# A nanobody against a Bacillota DUF86 protein

The starting design was a 117-residue nanobody (VHH) that lay across helices near both ends of its target's chain, a DUF86 domain-containing protein from Bacillota. All structures and binding outcomes here were computed, not measured. Numbering is sequential along each chain and follows no antibody scheme.

Target sequence: MVDKDILQRKLTFIDLKLRNLETLRLMERQEFLANFQFVDAAKYNLQVCIEALIDISNHVVARERWGIPGTSVDVVKLLVKHGVLNKDKELSLVQMVKFRNRIVHLYQEVDDNEIYRILQENLDDIRGFIQGVMATFIE

Starting design: EVQLVESGGGLVQPGRSLTLSCAASGFTISNHIMGWYRQAPGKQRELVAAILATITLYADSVKGRFTISRDNAKNSIYLQMNSLRPEDTALYYCAARGPGPDGSNYWGQGTQVTVSS

The binder's CDR2 made hydrogen bonds to target Asp15 and Gln131, while its Leu52, Ile55 and Leu57 covered a patch including target Leu11, Ile130, Met134 and Ala135. In CDR1, Ile33 rested against target Gln8 and Ile138. In CDR3, Arg97 hydrogen-bonded to those same two residues and lay near target Lys4.

## Around target Asp15

Round 1 paired two swaps, I55R/P99N, and the model expected diminished binding. Binder Ile55 had nestled against target Asp15, Leu18, Arg127 and Ile130, whereas binder Pro99 only grazed the target. The variant could not be placed reliably. An arginine beside target Arg127 may have been repelled, but neither swap was tested alone.

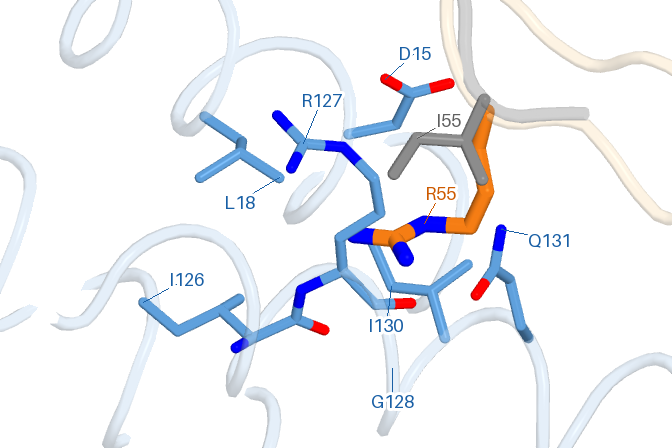
I55R laid onto the earlier pose, with the old side chain gray, the new one orange, and target residues including Asp15, Leu18, Arg127 and Ile130 blue. In every panel, a dashed line is a polar contact in that particular model; only those that persist from model to model count as bonds in the text.

Round 2 set T54D against the working design, still the starting sequence, and it came out weaker in prediction. Binder Thr54 had hydrogen-bonded to target Asp15 through both backbone and side chain. No dependable pose emerged, plausibly because one carboxylate now faced another. Thr54 stayed.

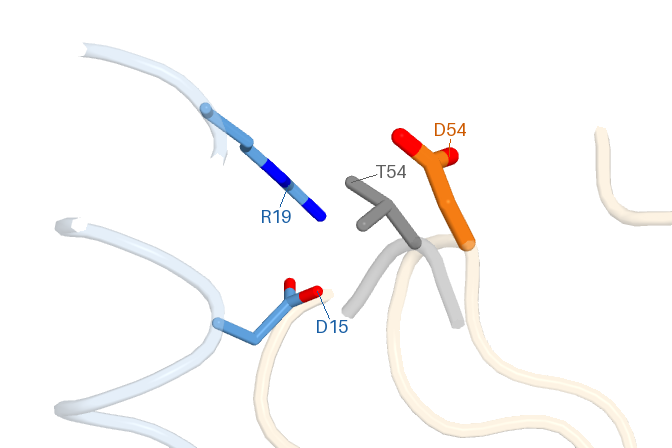
T54D with target Asp15 and Arg19.

## Beside target Lys4 and Gln8

In round 3, the prediction was that N31R strengthened binding. Binder Asn31 had made a backbone hydrogen bond to target Gln8, while the arginine only brushed Gln8 and Thr12. Elsewhere, binder Ile33 gained a bond to Gln8, binder Arg97 lost one, and binder Pro101 bonded to the backbone of target Lys4. The arginine's own contacts did not explain the gain. The swap was kept.

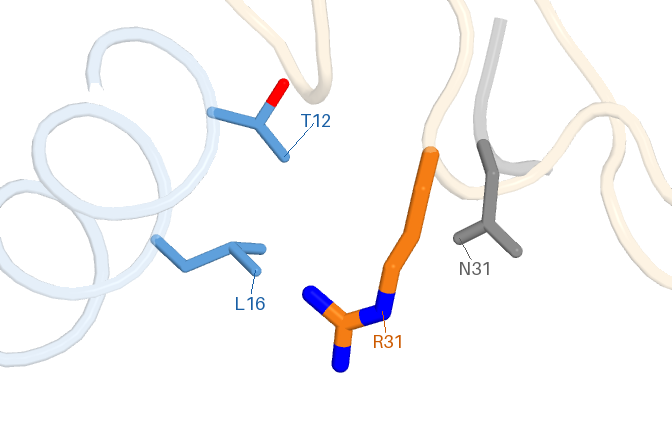
N31R with target Thr12 and Leu16.

When R97L was introduced in round 4, modelled binding improved. Binder Arg97 had held a positive charge close to target Lys4. Leucine gave up the hydrogen bond to the backbone of target Ile138 but still packed against Lys4, Gln8 and Ile138, and its backbone bonded to Gln8. Binder Asn105 also gained a bond to Lys4. Removing repulsion while preserving packing was the likely benefit, and R97L joined the working design.

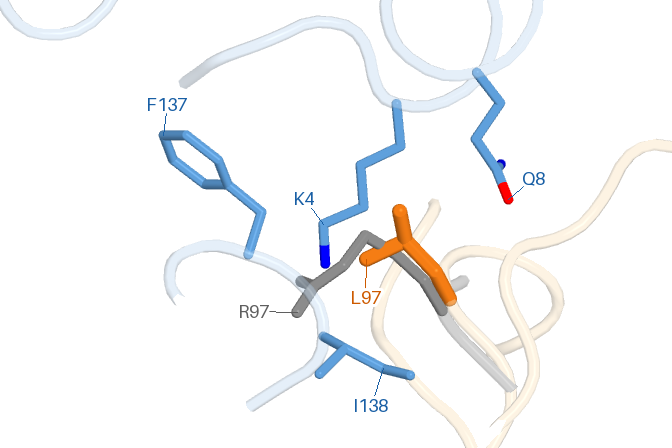
R97L, with the old binder laid onto the new pose, beside target Lys4, Gln8, Phe137 and Ile138.

## CDR2 and the base of CDR1

Given L57S in round 5, the model expected greatly diminished binding. Binder Leu57 had lain against target Gln131 and Ala135, and the serine variant had no trustworthy pose. A small polar side chain probably could not cover that surface, and the swap was dropped.

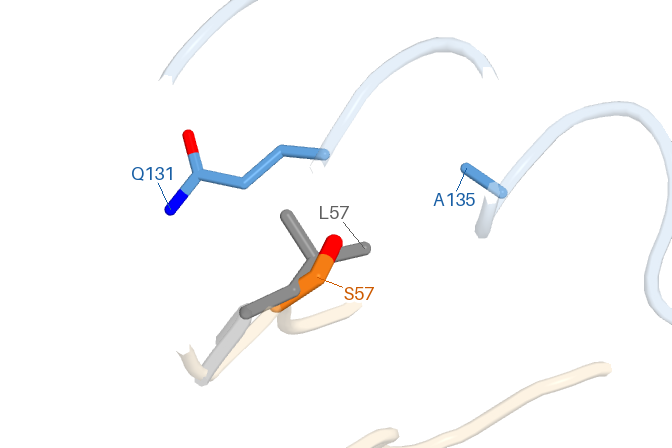
L57S with target Gln131 and Ala135.

Round 6 compared A53N with the working design, and predicted binding was weaker. Binder Ala53 had made little contact with target Asp15, whereas asparagine packed against it and formed a hydrogen bond. However, binder Ile55 lost its backbone bond to Asp15, and binder Leu52 lost contact with target Thr12. The larger residue may have unsettled the loop, so alanine remained.

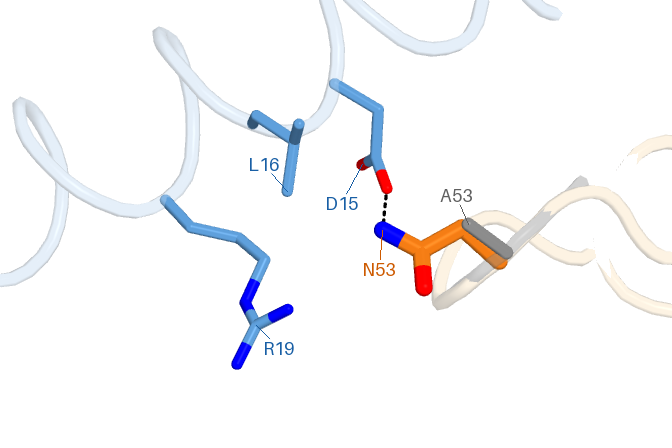
A53N with target Asp15, Leu16 and Arg19.

The forecast for G35R in round 7 was that it weakened binding severely. Binder Gly35 had been just within reach of target Ile138, and no convincing complex was found with arginine. There was probably too little room for a long, charged side chain. Glycine was retained.

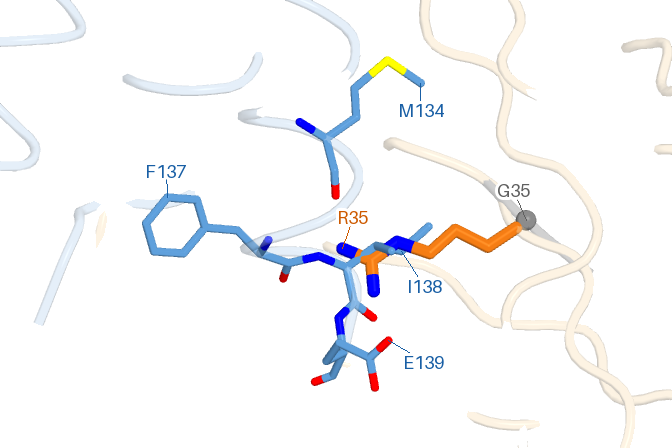
G35R laid onto the earlier pose, with target Met134, Phe137, Ile138 and Glu139.

When T54D was tried again in round 8, now alongside N31R/R97L, computed binding fell sharply. The aspartate formed a salt bridge with target Arg19, but it lost threonine's hydrogen bonds to target Asp15 and put a like charge beside it. Binder Ile55 also lost its backbone bond there. The salt bridge apparently could not repay those costs, and the swap was discarded.

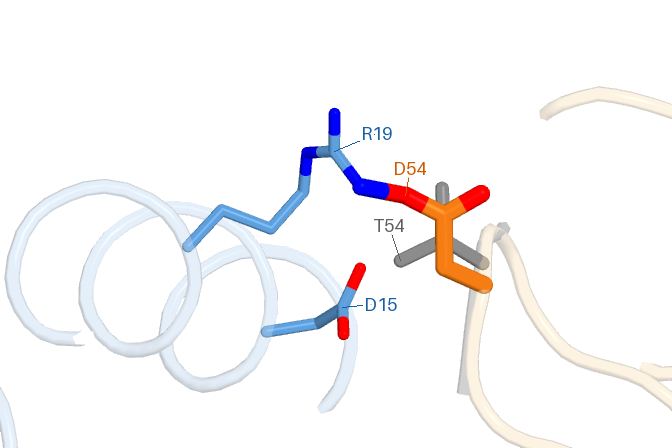
T54D with target Asp15 and Arg19.

With L57V in round 9, the model expected much poorer binding. Valine still touched target Gln131 but met Met134 in place of Ala135, and binder Asn105 lost a bond to the backbone of target Ile138. Hydrophobic character alone seemed insufficient, which suggested that leucine's reach or shape mattered. Leucine stayed.

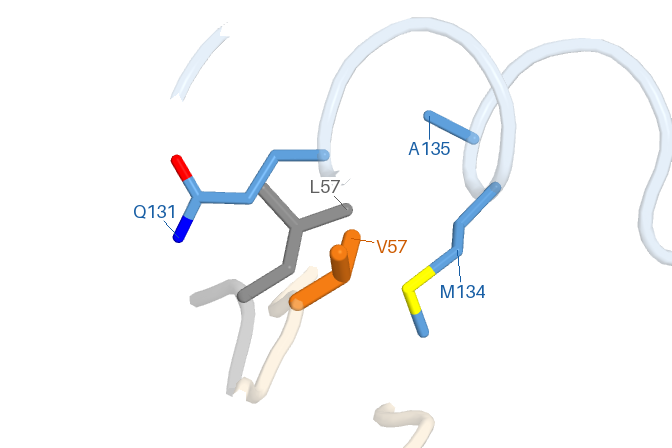
L57V with target Gln131, Met134 and Ala135.

## Along the target's N-terminal helix

In round 10, H32R was predicted to bind more strongly than the working design. Binder His32 had only skimmed target Gln8, while arginine packed against it. In CDR3, Gly98 gained a backbone hydrogen bond to Gln8, and Pro99 settled against target Asp5. The longer side chain may have helped seat both loops on this helix. H32R was carried forward.

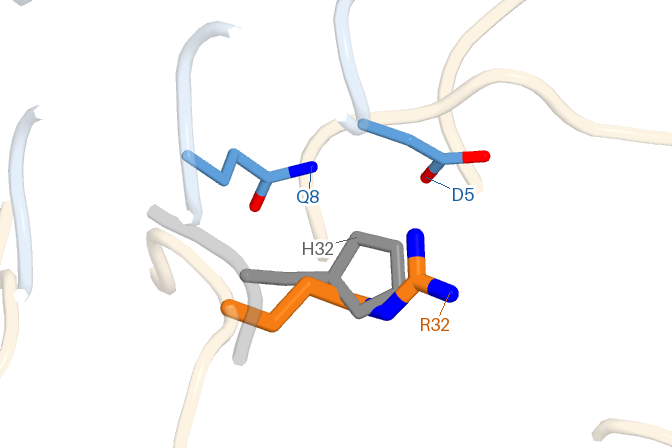
H32R with target Asp5 and Gln8.

The prediction for round 11 was that L52F left binding about the same. Like leucine, phenylalanine contacted target Leu11, Thr12 and Met134, but it no longer touched Asp15, and binder Ala53 and Thr54 lost their hydrogen bonds to that residue. The ring's broader surface may have offset the lost bonds. The working design kept leucine.

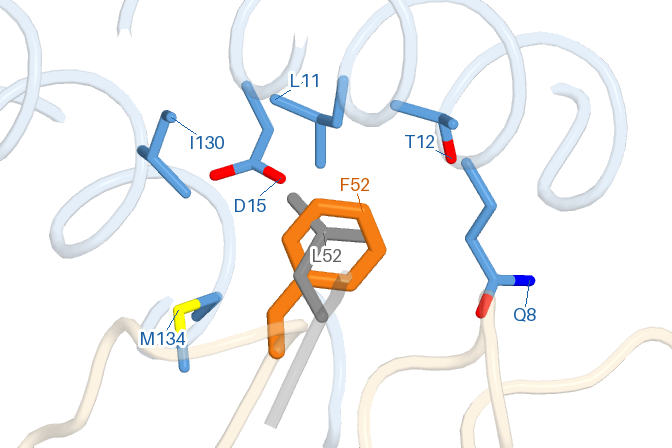
L52F with target Gln8, Leu11, Thr12, Asp15, Ile130 and Met134.

When the reversion R31N was made in round 12, modelled binding was essentially unchanged. Both side chains made only glancing contact around target Gln8 and Thr12. Arginine's earlier advantage therefore seemed to depend on its surroundings, which now included H32R/R97L. Binder Arg31 remained.

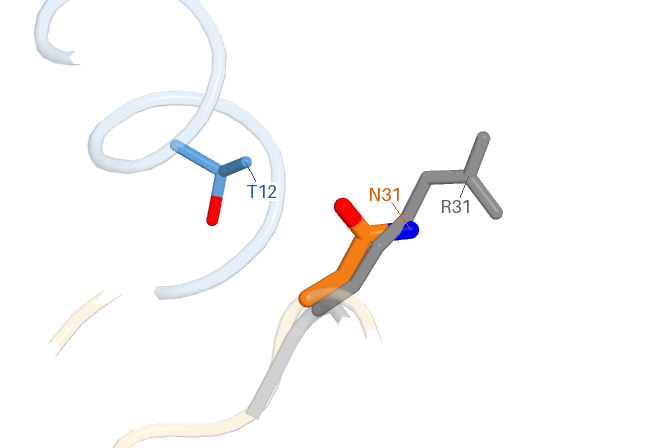
R31N with target Thr12.

## CDR2 and CDR3 across the terminal helices

Given L57N in round 13, the model expected far weaker binding. Binder Leu57 had rested on target Ala135, whereas asparagine lay against target Gln131 and hydrogen-bonded to its backbone. As with serine and valine, the loss suggested a need for leucine's particular nonpolar shape. The swap was dropped.

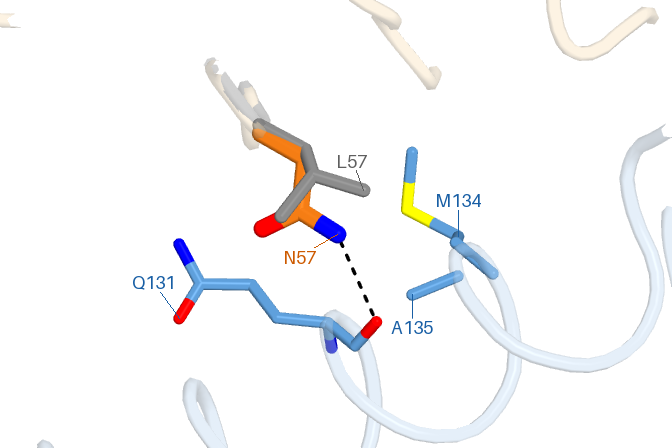
L57N with target Gln131, Met134 and Ala135.

Round 14 set S104G against the working design, and the two were equivalent in prediction. Neither serine nor glycine kept a consistent contact with the target from this CDR3 position, so there was probably little to gain or lose. Serine stayed.

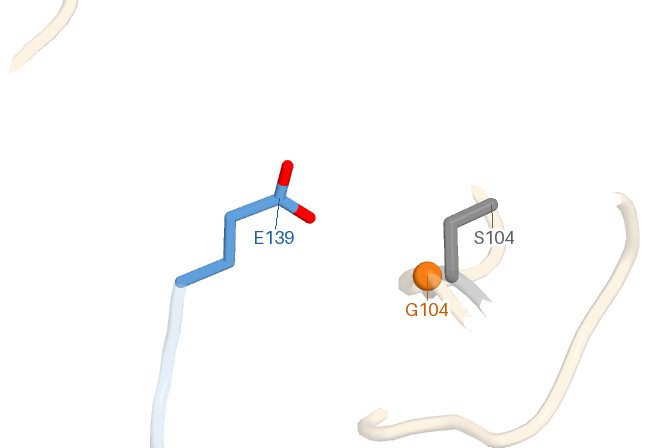
S104G with target Glu139.

In round 15, the forecast was that P99Q weakened binding. Binder Pro99 had sat against target Lys4 and Asp5, while glutamine found no lasting contact. Binder Gly98 lost its bond to target Gln8, although binder Arg32 gained a salt bridge with target Asp5. Proline's rigidity may have held the loop in place, and it was retained.

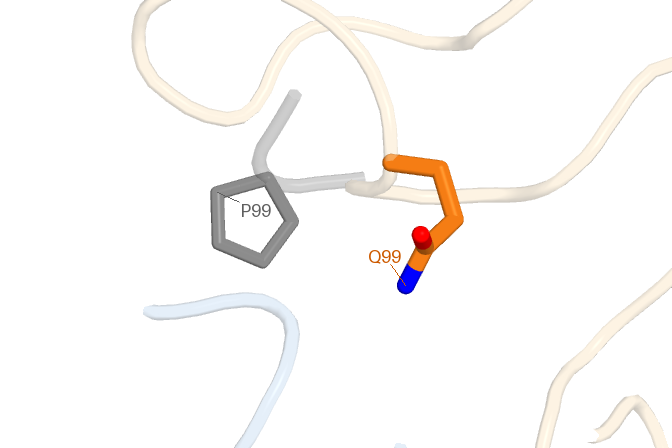
P99Q, with the old binder laid onto the new pose and no target residue near enough to draw.

When L52F/A95I was introduced in round 16, predicted binding improved. Binder Ala95 had lacked a stable contact, but isoleucine reached target Ile138 and Glu139. In the binder's framework, Tyr37 gained packing against target Ile138, and Leu47 against target Ala135. Binder Phe52 again covered target Leu11, Thr12 and Met134, with the same loss of CDR2 bonds to Asp15. Because L52F alone had been neutral in this background, the gain probably came from A95I, by itself or together with the ring. Both swaps were kept.

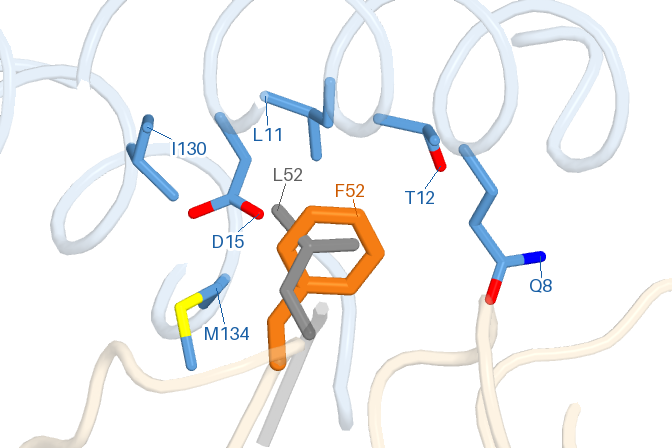
L52F with target Gln8, Leu11, Thr12, Asp15, Ile130 and Met134.

## The whole interface

The best design overall carried N31R/H32R/L52F/A95I/R97L. It was predicted to bind far better than the starting design, with a confidently modelled interface.

Final design: EVQLVESGGGLVQPGRSLTLSCAASGFTISRRIMGWYRQAPGKQRELVAAIFATITLYADSVKGRFTISRDNAKNSIYLQMNSLRPEDTALYYCIALGPGPDGSNYWGQGTQVTVSS

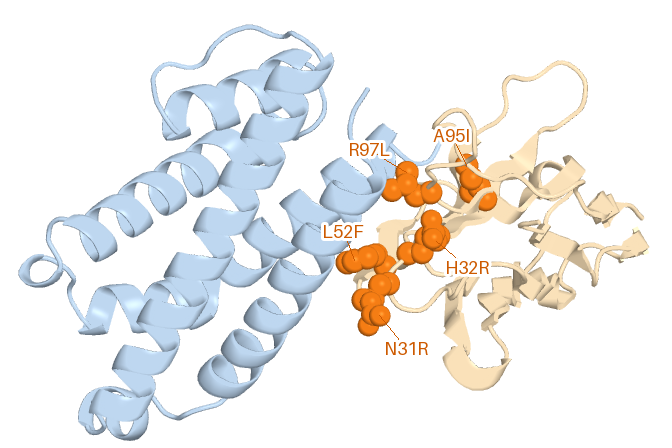
The final complex, with the target pale blue, the binder pale orange and the side chains that differ from the start as orange spheres.

The predictions favored nonpolar coverage of the target's terminal helices and tail. On the binder, that meant leucine at 57 against target Gln131 and its neighbors, leucine or phenylalanine at 52 over target Leu11 and Met134, and uncharged leucine at 97 beside target Lys4. Binder Ile95, tested only with Phe52, joined Ile33, Tyr37 and Leu47 around target Ile138, while binder Ile55 covered target Ile130. Near target Asp5 and Gln8, the binder did best with arginine at 32 and proline at 99. Its positions 31 and 104 tolerated the alternatives tried in later rounds.

The predictions disfavored aspartate at binder position 54 next to target Asp15, asparagine at 53, arginine at 35, glutamine at 99, and every tested replacement for Leu57. Arginine at 55 was suspect, though never tested alone. A new hydrogen bond or salt bridge was generally a poor trade when it displaced existing packing or backbone bonds.